Client: Which surface of this Clostridium NUDIX hydrolase does my 65-residue minibinder cover?

The target is: MELWDAYNEKEIKVGIDLIRGEKIDEGLFHAVVVIIVCHEDGTYLLMQRDWNKSKFPGLWEAGASGCVLKSESFLEAAKRELLEETGIVSEEPKLIYSIINAEVNAFFKVFLCTCNIDKNNIVLPKGETIDFRWVSSKELINFIDSEYFINPSPKELKQYVMSNQ

The starting binder is: MRKRKRIPRRYQREFDKLSPRAQKVVERMLERYNDDENDYSFYQMAFWIVMYYPDYDDDDDDDRR

A model of the two together, with the target as the first chain:
């Protein structure tokens, strides 16, 4: 049983526990973090979903993502998911934009992690990811529009990359 | 006059796995979509977001905390 804190639409905790897989009442939200990884050389990390995943097997995502757990800050969740899904340790990922979607009772906090790690030292969690790539901003912009990419905010991500490169 | 919803064949399998409630969410999002058959961005957003829909189980239970 995975628990989440409930937030109102102003992103304030409301003291209610949410349970993964159960209905969330209108006006309540849980949080999801998304962590975009950019190397100091200007390239971005893409991760390929394992073909054994039940959802979107074989598609590519930018960086890492996951649900914010009960009693966890957005920053704590971003660091945890980034470490778990890529092996990258970051102390200061920075919030770059947020999306709210009432249809799915969630808001999405998108962070940027800038790193200077050895680009070959990406961890591929067993059963989660099967490959990684570092791509230029130009390659990423083109790849965002493809059928092989999945992201909760592809237009906002493209705008961010175009404005910062 | 509204056009028929379009789910590319690549996404149809994912759609069929969704709970009825999640399918309705996707369909509502697609009804707002202006028809550009080569713009995958809206499908990416719609389908990614519904992965976190509370009435739809996560795909695997062997992720580790």
């Amino acid at each position: 049983m995975e628990l989440w804190d409930a937030y109102n639409e102003k992103e304030i905790k409301v003291g209610i526990d949410l349970i993964r897989g159960e209905k969330i009442d209108e006006g309540l939200f849980h949080a999801v973090v998304v962590i975009i990884v950019c190397h100091e050389d200007g390239t971005y990390l893409l991760m390929q979903r394992d073909w054994n995943k039940s959802k979107f097997p074989g598609l590519w995502e930018a960086g890492a993502s996951g649900c914010v757990l009960k009693s966890e800050s957005f920053l704590e969740a971003a660091k945890r998911e980034l470490l778990e899904e890529t092996g990258i340790v970051s102390e200061e990922p920075k919030l770059i934009y947020s999306i709210i979607n009432a249809e799915v009772n969630a808001f999405f906090k998108v962070f940027l992690c800038t790193c200077n790690i050895d680009k070959n030292n990406i961890v591929l969690p067993k059963g989660e990811t099967i490959d990684f790539r570092w791509v230029s901003s130009k390659e990423l912009i083109n790849f965002i529009d493809s059928e092989y990419f999945i992201n909760p905010s592809p237009k906002e991500l493209k705008q961010y990359v175009m404005s910062n490169q | 006059m509204r056009k028929r919803k379009r789910i590319p064949r690549r996404y149809q399998r994912e759609f069929d796995k969704l709970s009825p409630r999640a399918q309705k969410v996707v369909e509502r999002m697609l009804e707002r979509y202006n028809d550009d058959e080569n713009d995958y961005s809206f499908y990416q957003m719609a389908f990614w977001i519904v992965m976190y829909y509370p009435d739809y189980d996560d795909d695997d239970d062997d992720d580790r905390r």

Consultant: Its third helix lies across the target's strand residues Val32, Val34 and Phe108 and the loop from Ser146 to Pro152. Its first helix meets target Phe56, and its second meets target Glu103. Every structure and effect here comes from comparing computed models, with nothing measured. Each variant places replacements in the incumbent, the best binder so far.

Client: Describe the change in predicted affinity from tyrosine 53 to alanine, proline 54 to methionine, aspartate 55 to alanine and aspartate 58 to glycine.

Consultant: Predicted affinity falls. Binder Tyr53 originally rests against target Val104, and Pro54 against target Lys23 and Ile24, while both aspartates are peripheral. The variant has no reliable placement, so no single replacement can be blamed.

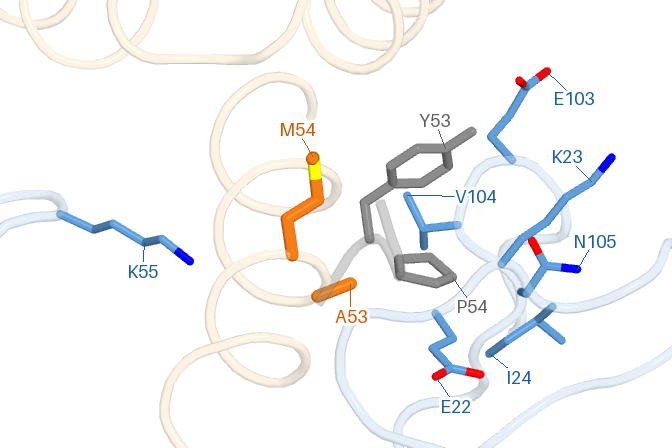
Proline 54 to methionine and tyrosine 53 to alanine, overlaid on the earlier pose near target Lys23, Ile24 and Val104, with old side chains gray, new ones orange and target residues blue. Throughout, dashed lines are the polar contacts of just the one model drawn; the description keeps to bonds found in a majority of the models.

Client: Do glutamine 44 to arginine, proline 54 to isoleucine and aspartate 58 to glycine do anything to binding?

Consultant: Yes, they weaken predicted binding. Binder Gln44 hydrogen-bonds to the target backbone at Ile144, Ser146 and Phe149. A longer, charged arginine may not fit that arrangement, though the new pose is uncertain and the other replacements could contribute.

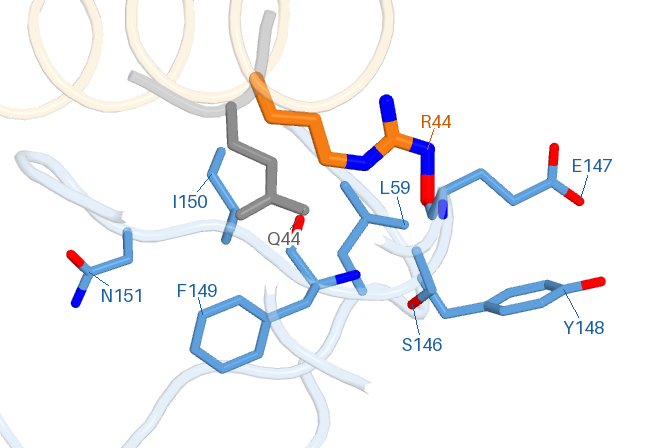
Glutamine 44 to arginine, beside target Ser146, Phe149 and Ile150.

Client: In the model, do proline 54 to methionine and aspartate 59 to asparagine tighten or loosen the complex?

Consultant: They loosen the modelled complex. Neutral asparagine cannot reproduce the salt bridge from binder Asp59 to target Lys53. That is a plausible cost, but there is no dependable pose to confirm it, and the proline changes too.

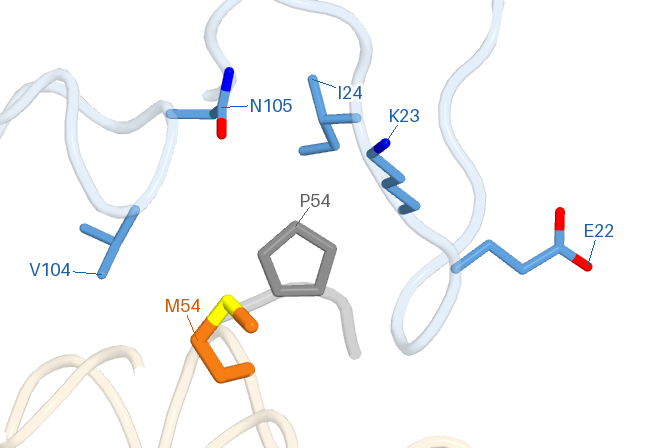
Proline 54 to methionine, near target Lys23 and Ile24.

Client: What happens to predicted affinity with tyrosine 40 to proline and aspartate 59 to arginine?

Consultant: It falls, and the model cannot settle on a placement. Binder Tyr40 normally leans on target Ser146 and Glu147. Proline removes that ring and may disturb the helix, while arginine could repel target Lys53.

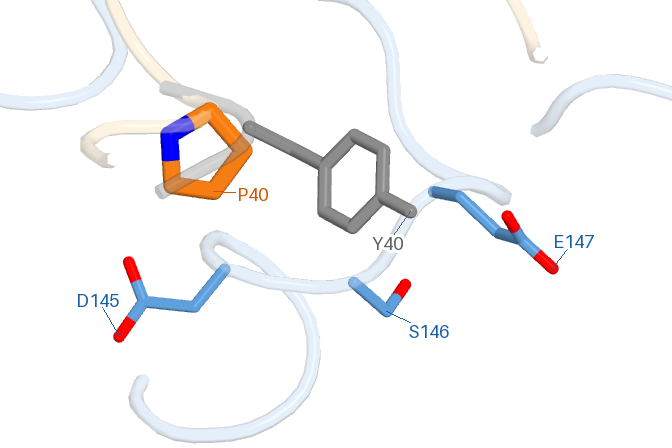
Tyrosine 40 to proline, beside target Ser146 and Glu147.

Client: Do tyrosine 40 to glutamate, phenylalanine 47 to methionine and methionine 51 to phenylalanine affect binding?

Consultant: Yes, they are predicted to weaken it, so the starting design remains the incumbent. Binder Phe47 and Met51 both cover target Phe56. Exchanging them may spoil that fit, and glutamate may repel target Glu147, but the variant's geometry is unresolved.

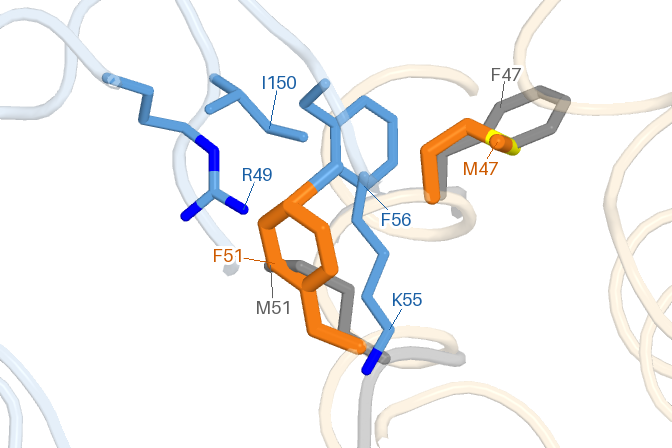
Methionine 51 to phenylalanine and phenylalanine 47 to methionine, near target Lys55 and Phe56.

Client: Do arginine 10 to phenylalanine, tryptophan 48 to glycine and isoleucine 49 to methionine tighten or loosen the complex?

Consultant: They tighten the modelled complex, and all three carry forward. Binder position 10 trades a salt bridge with target Glu147 for nonpolar contact with target Leu59. Binder Met49 keeps isoleucine's partners, including target Val104 and Phe108. Removing binder Trp48 sacrifices broad packing and a hydrogen bond to target Glu61, yet binder Met51 now reaches target Ile150. Perhaps the helix seats better without that bulk, although no replacement is isolated.

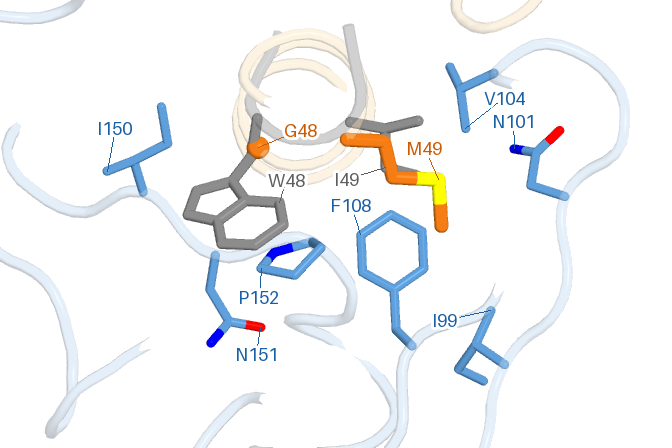
Tryptophan 48 to glycine and isoleucine 49 to methionine, near target Phe108, Ile150 and Pro152.

Client: How does predicted affinity respond to tyrosine 40 to leucine and tyrosine 53 to alanine?

Consultant: It holds steady, and the incumbent stays. Binder Leu40 still meets target Ser146 and Glu147, and Ala53 still meets target Val104, suggesting that neither aromatic ring is essential.

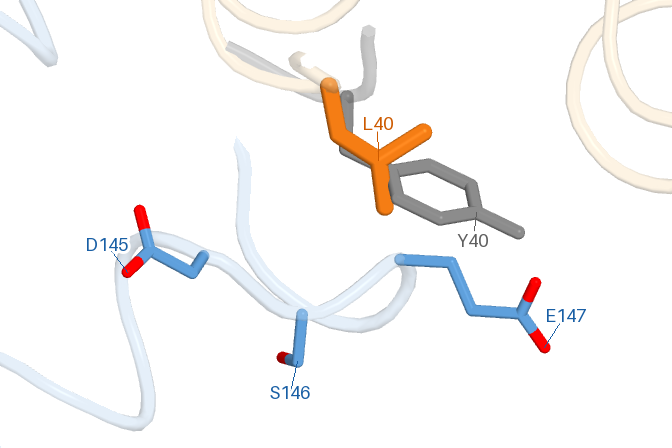
Tyrosine 40 to leucine, beside target Ser146 and Glu147.

Client: Do methionine 29 to arginine and aspartate 35 to asparagine change binding at all?

Consultant: Yes, they greatly weaken predicted binding, leaving no trustworthy pose. Binder Met29 lies against target Glu103, while binder Asp35 has no stable partner. With binder Arg28 and Arg32 already near that glutamate, another arginine might crowd positive charges together.

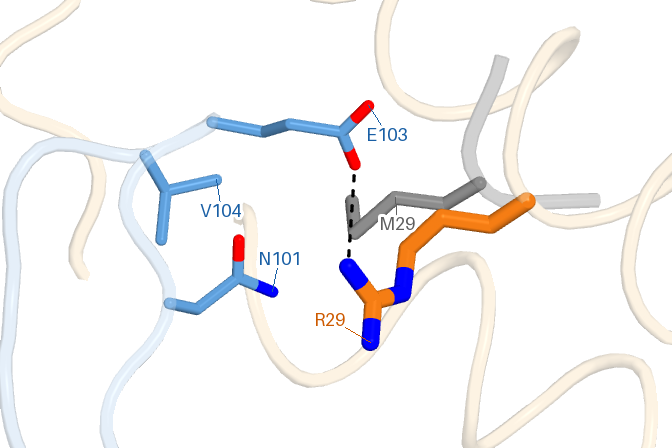
Methionine 29 to arginine, near target Glu103 and Val104.

Client: Is the complex tighter or looser with phenylalanine 10 to tyrosine, glutamate 14 to methionine, arginine 21 to lysine and valine 25 to phenylalanine?

Consultant: Much looser, in the model. Methionine cannot supply the hydrogen bond from binder Glu14 to the backbone of target Phe56. Binder position 10 also adds a hydroxyl near target Leu59, and position 25 adds bulk near target Glu103. Without a credible placement, these remain possible causes.

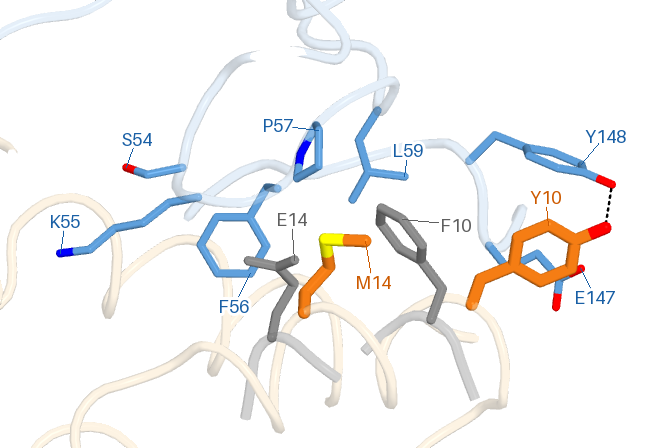
Glutamate 14 to methionine and phenylalanine 10 to tyrosine, near target Phe56 and Leu59.

Client: Describe the effect of isoleucine 7 to leucine and aspartate 57 to methionine.

Consultant: Predicted affinity rises, and both join the incumbent. Binder Asp57 has no lasting contact, whereas Met57 reaches target Trp4, Arg20 and Cys67, and the neighbouring binder backbone hydrogen-bonds to that arginine. A flexible, nonpolar side chain plausibly suits this patch. Binder position 7 stays off the interface, though its contribution cannot be excluded.

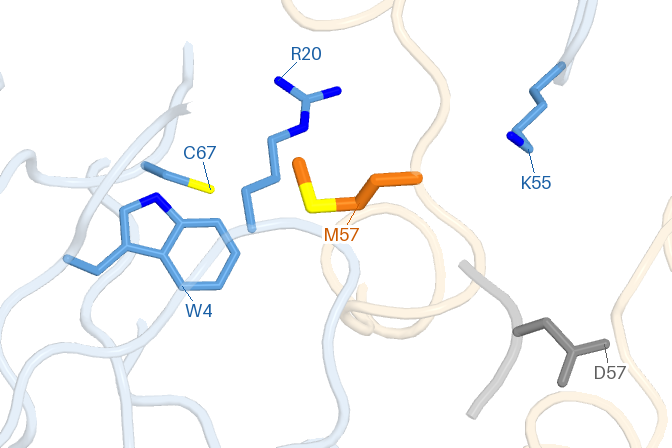
Aspartate 57 to methionine, with the binders overlaid near target Trp4, Arg20 and Cys67.

Client: Do methionine 51 to leucine and tyrosine 53 to alanine do anything to binding?

Consultant: Not really; the prediction is neutral, and neither is kept. Binder Leu51 retains target Ile150 and exchanges Phe56 for Arg49 and Lys55. Binder Ala53 touches target Phe108 as well as Val104. The packing seems redistributed without net gain.

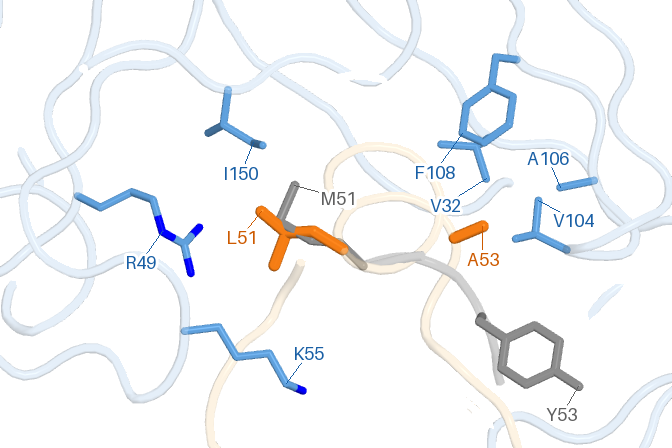
Methionine 51 to leucine and tyrosine 53 to alanine, near target Val104, Phe108 and Ile150.

Client: Do phenylalanine 42 to valine, tyrosine 53 to alanine and aspartate 55 to proline tighten or loosen the complex?

Consultant: Neither; modelled affinity is about the same, so the incumbent stands. The binder shifts, with its Ala53 again reaching target Phe108, but its Tyr40 loses a hydrogen bond to target Glu147. Binder Pro55 only grazes target Glu22, and position 42 makes no consistent contact either way.

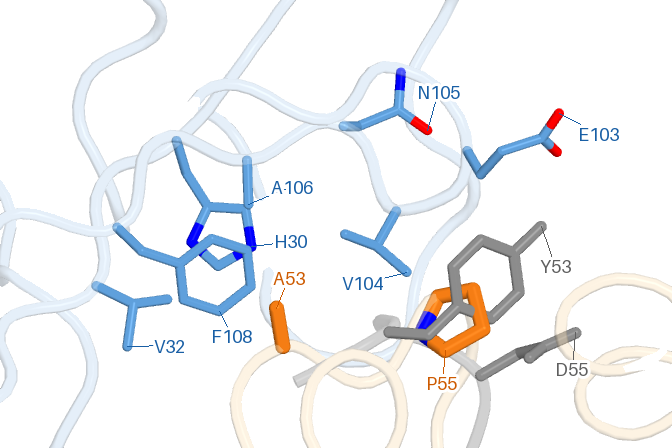
Tyrosine 53 to alanine and aspartate 55 to proline, with target His30, Val104 and Phe108.

Client: How does affinity change with tyrosine 53 to alanine, proline 54 to methionine, aspartate 55 to proline and tyrosine 56 to glycine?

Consultant: Predicted affinity rises, making this the incumbent. The backbone hydrogen bond to target Gly21 passes from binder Pro54 to Pro55, which now nestles against target Trp4, Arg20 and Cys67. Binder Met54 meets target Val104, and the backbone of binder Ala53 bonds to target His30. Binder Gly56 gives up tyrosine's contacts with target Lys55 and Phe56.

Moving the rigid proline and adding a flexible glycine may let the loop rearrange. Binder Ala53 and Met54 also occur in variants predicted to be weaker, so their value appears to depend on context.

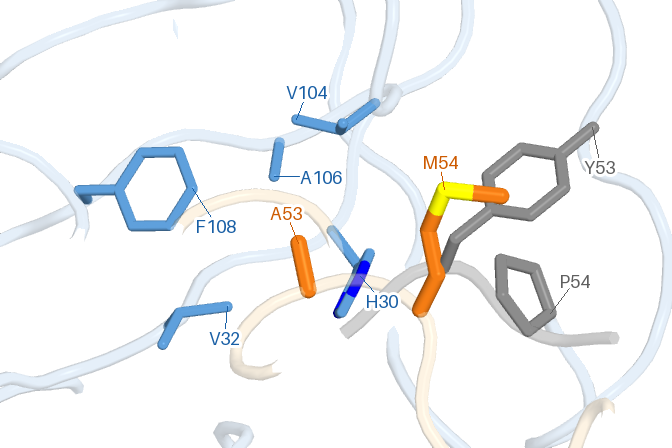
Tyrosine 53 to alanine and proline 54 to methionine, with the binders overlaid near target His30, Val104 and Phe108.

Client: Do leucine 18 to phenylalanine and arginine 21 to leucine matter for binding?

Consultant: Not really; they are predicted to be neutral and are left behind. Binder Phe18 makes fuller contact with target Lys55 than leucine does, without evident benefit. Binder Leu21 rests against target Lys23 as arginine does, suggesting that this contact needs no charge.

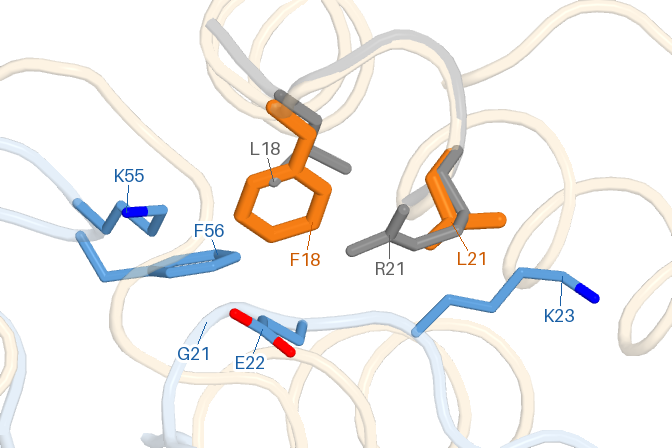
Arginine 21 to leucine and leucine 18 to phenylalanine, near target Lys23 and Lys55.

Client: Do arginine 21 to methionine and valine 25 to alanine make the complex tighter or looser?

Consultant: Neither, in the model, and the incumbent stays. Binder Met21 preserves contact with target Lys23. Binder Ala25 largely withdraws from target Glu103, so valine's packing there may contribute little.

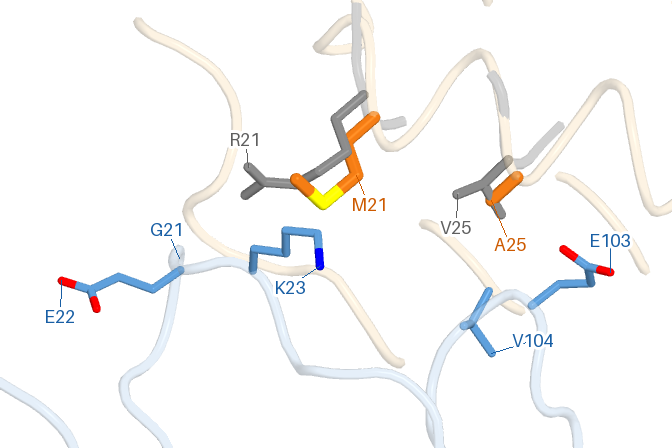
Arginine 21 to methionine and valine 25 to alanine, near target Lys23 and Glu103.

Client: Describe the effect of tyrosine 40 to asparagine, phenylalanine 42 to threonine, methionine 51 to leucine and proline 55 to alanine.

Consultant: Predicted affinity holds steady, and none carries forward. Binder position 40 moves its hydrogen bond from target Glu147 to the backbone of Asp145, while binder Thr42 merely brushes target Lys155. Binder Leu51 keeps methionine's partners. Binder Ala55 loses target Cys67 but retains the backbone bond to Gly21, which may explain its tolerance.

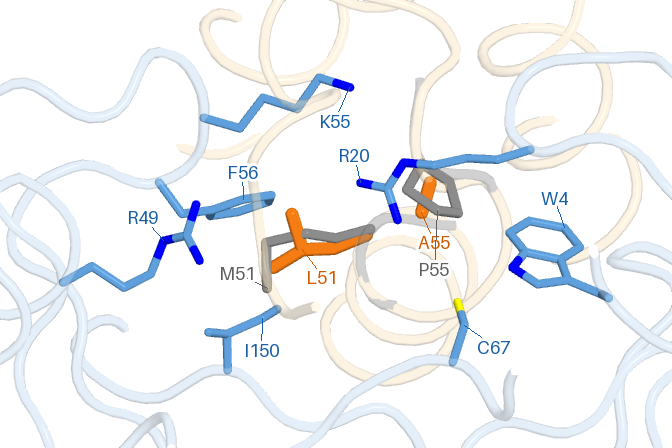
Methionine 51 to leucine and proline 55 to alanine, near target Trp4, Arg20, Phe56 and Ile150.

Client: Do glycine 48 to alanine, valine 50 to serine, aspartate 60 to phenylalanine and arginine 65 to leucine affect binding?

Consultant: Yes, they weaken predicted binding and are dropped. Binder position 65 loses its salt bridge to target Glu85. Binder Ala48 presses more closely on target Ile150, Asn151 and Pro152, but binder Gln44, Met45 and Met51 each lose a contact, so the added methyl may nudge the helix. Binder positions 50 and 60 contribute little contact before or after. The causes cannot be separated.

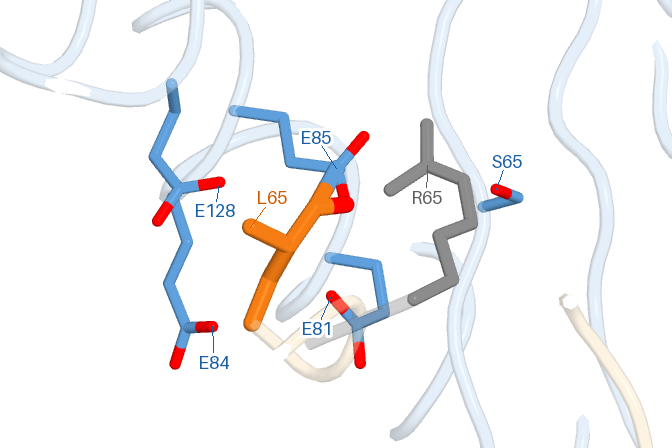
Arginine 65 to leucine, with the binders overlaid near target Glu81, Glu84 and Glu85.

Client: Which design comes out best overall?

Consultant: The incumbent, predicted to bind far better than the start. It carries Leu7, Phe10, Gly48, Met49, Ala53, Met54, Pro55, Gly56 and Met57.

Its sequence is: MRKRKRLPRFYQREFDKLSPRAQKVVERMLERYNDDENDYSFYQMAFGMVMYAMPGMDDDDDDRR

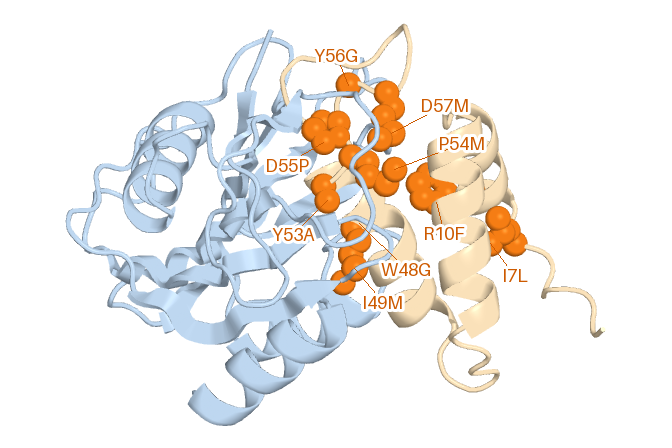
The whole final complex, with the target pale blue, the binder pale orange and side chains differing from the start as orange spheres.

Client: What does this target want from a binder?

Consultant: The predictions favor a third helix combining polar anchoring with nonpolar packing. Binder Gln44 offers an amide to the target backbone, Met49 covers target Val104 and Phe108, and Tyr52 lies on target Val32 and Val34 while bonding to Glu61. Binder position 51 accepts methionine or leucine. Glycine at 48 and the rearranged loop from 53 to 56 are favored within their combinations, with proline or alanine at 55 facing target Trp4 and Arg20.

Around that core, the favored design surrounds target Phe56 with binder Phe10, Glu14 and Phe47. It pairs binder Arg28 and Arg32 with target Glu103, and binder Arg64 and Arg65 with target Glu85.

The predictions argue against binder variants with arginine at 29 or 44, proline or glutamate at 40, or loss of the charged side chains at 14, 59 or 65. Each warning comes from grouped replacements, so each remains an inference.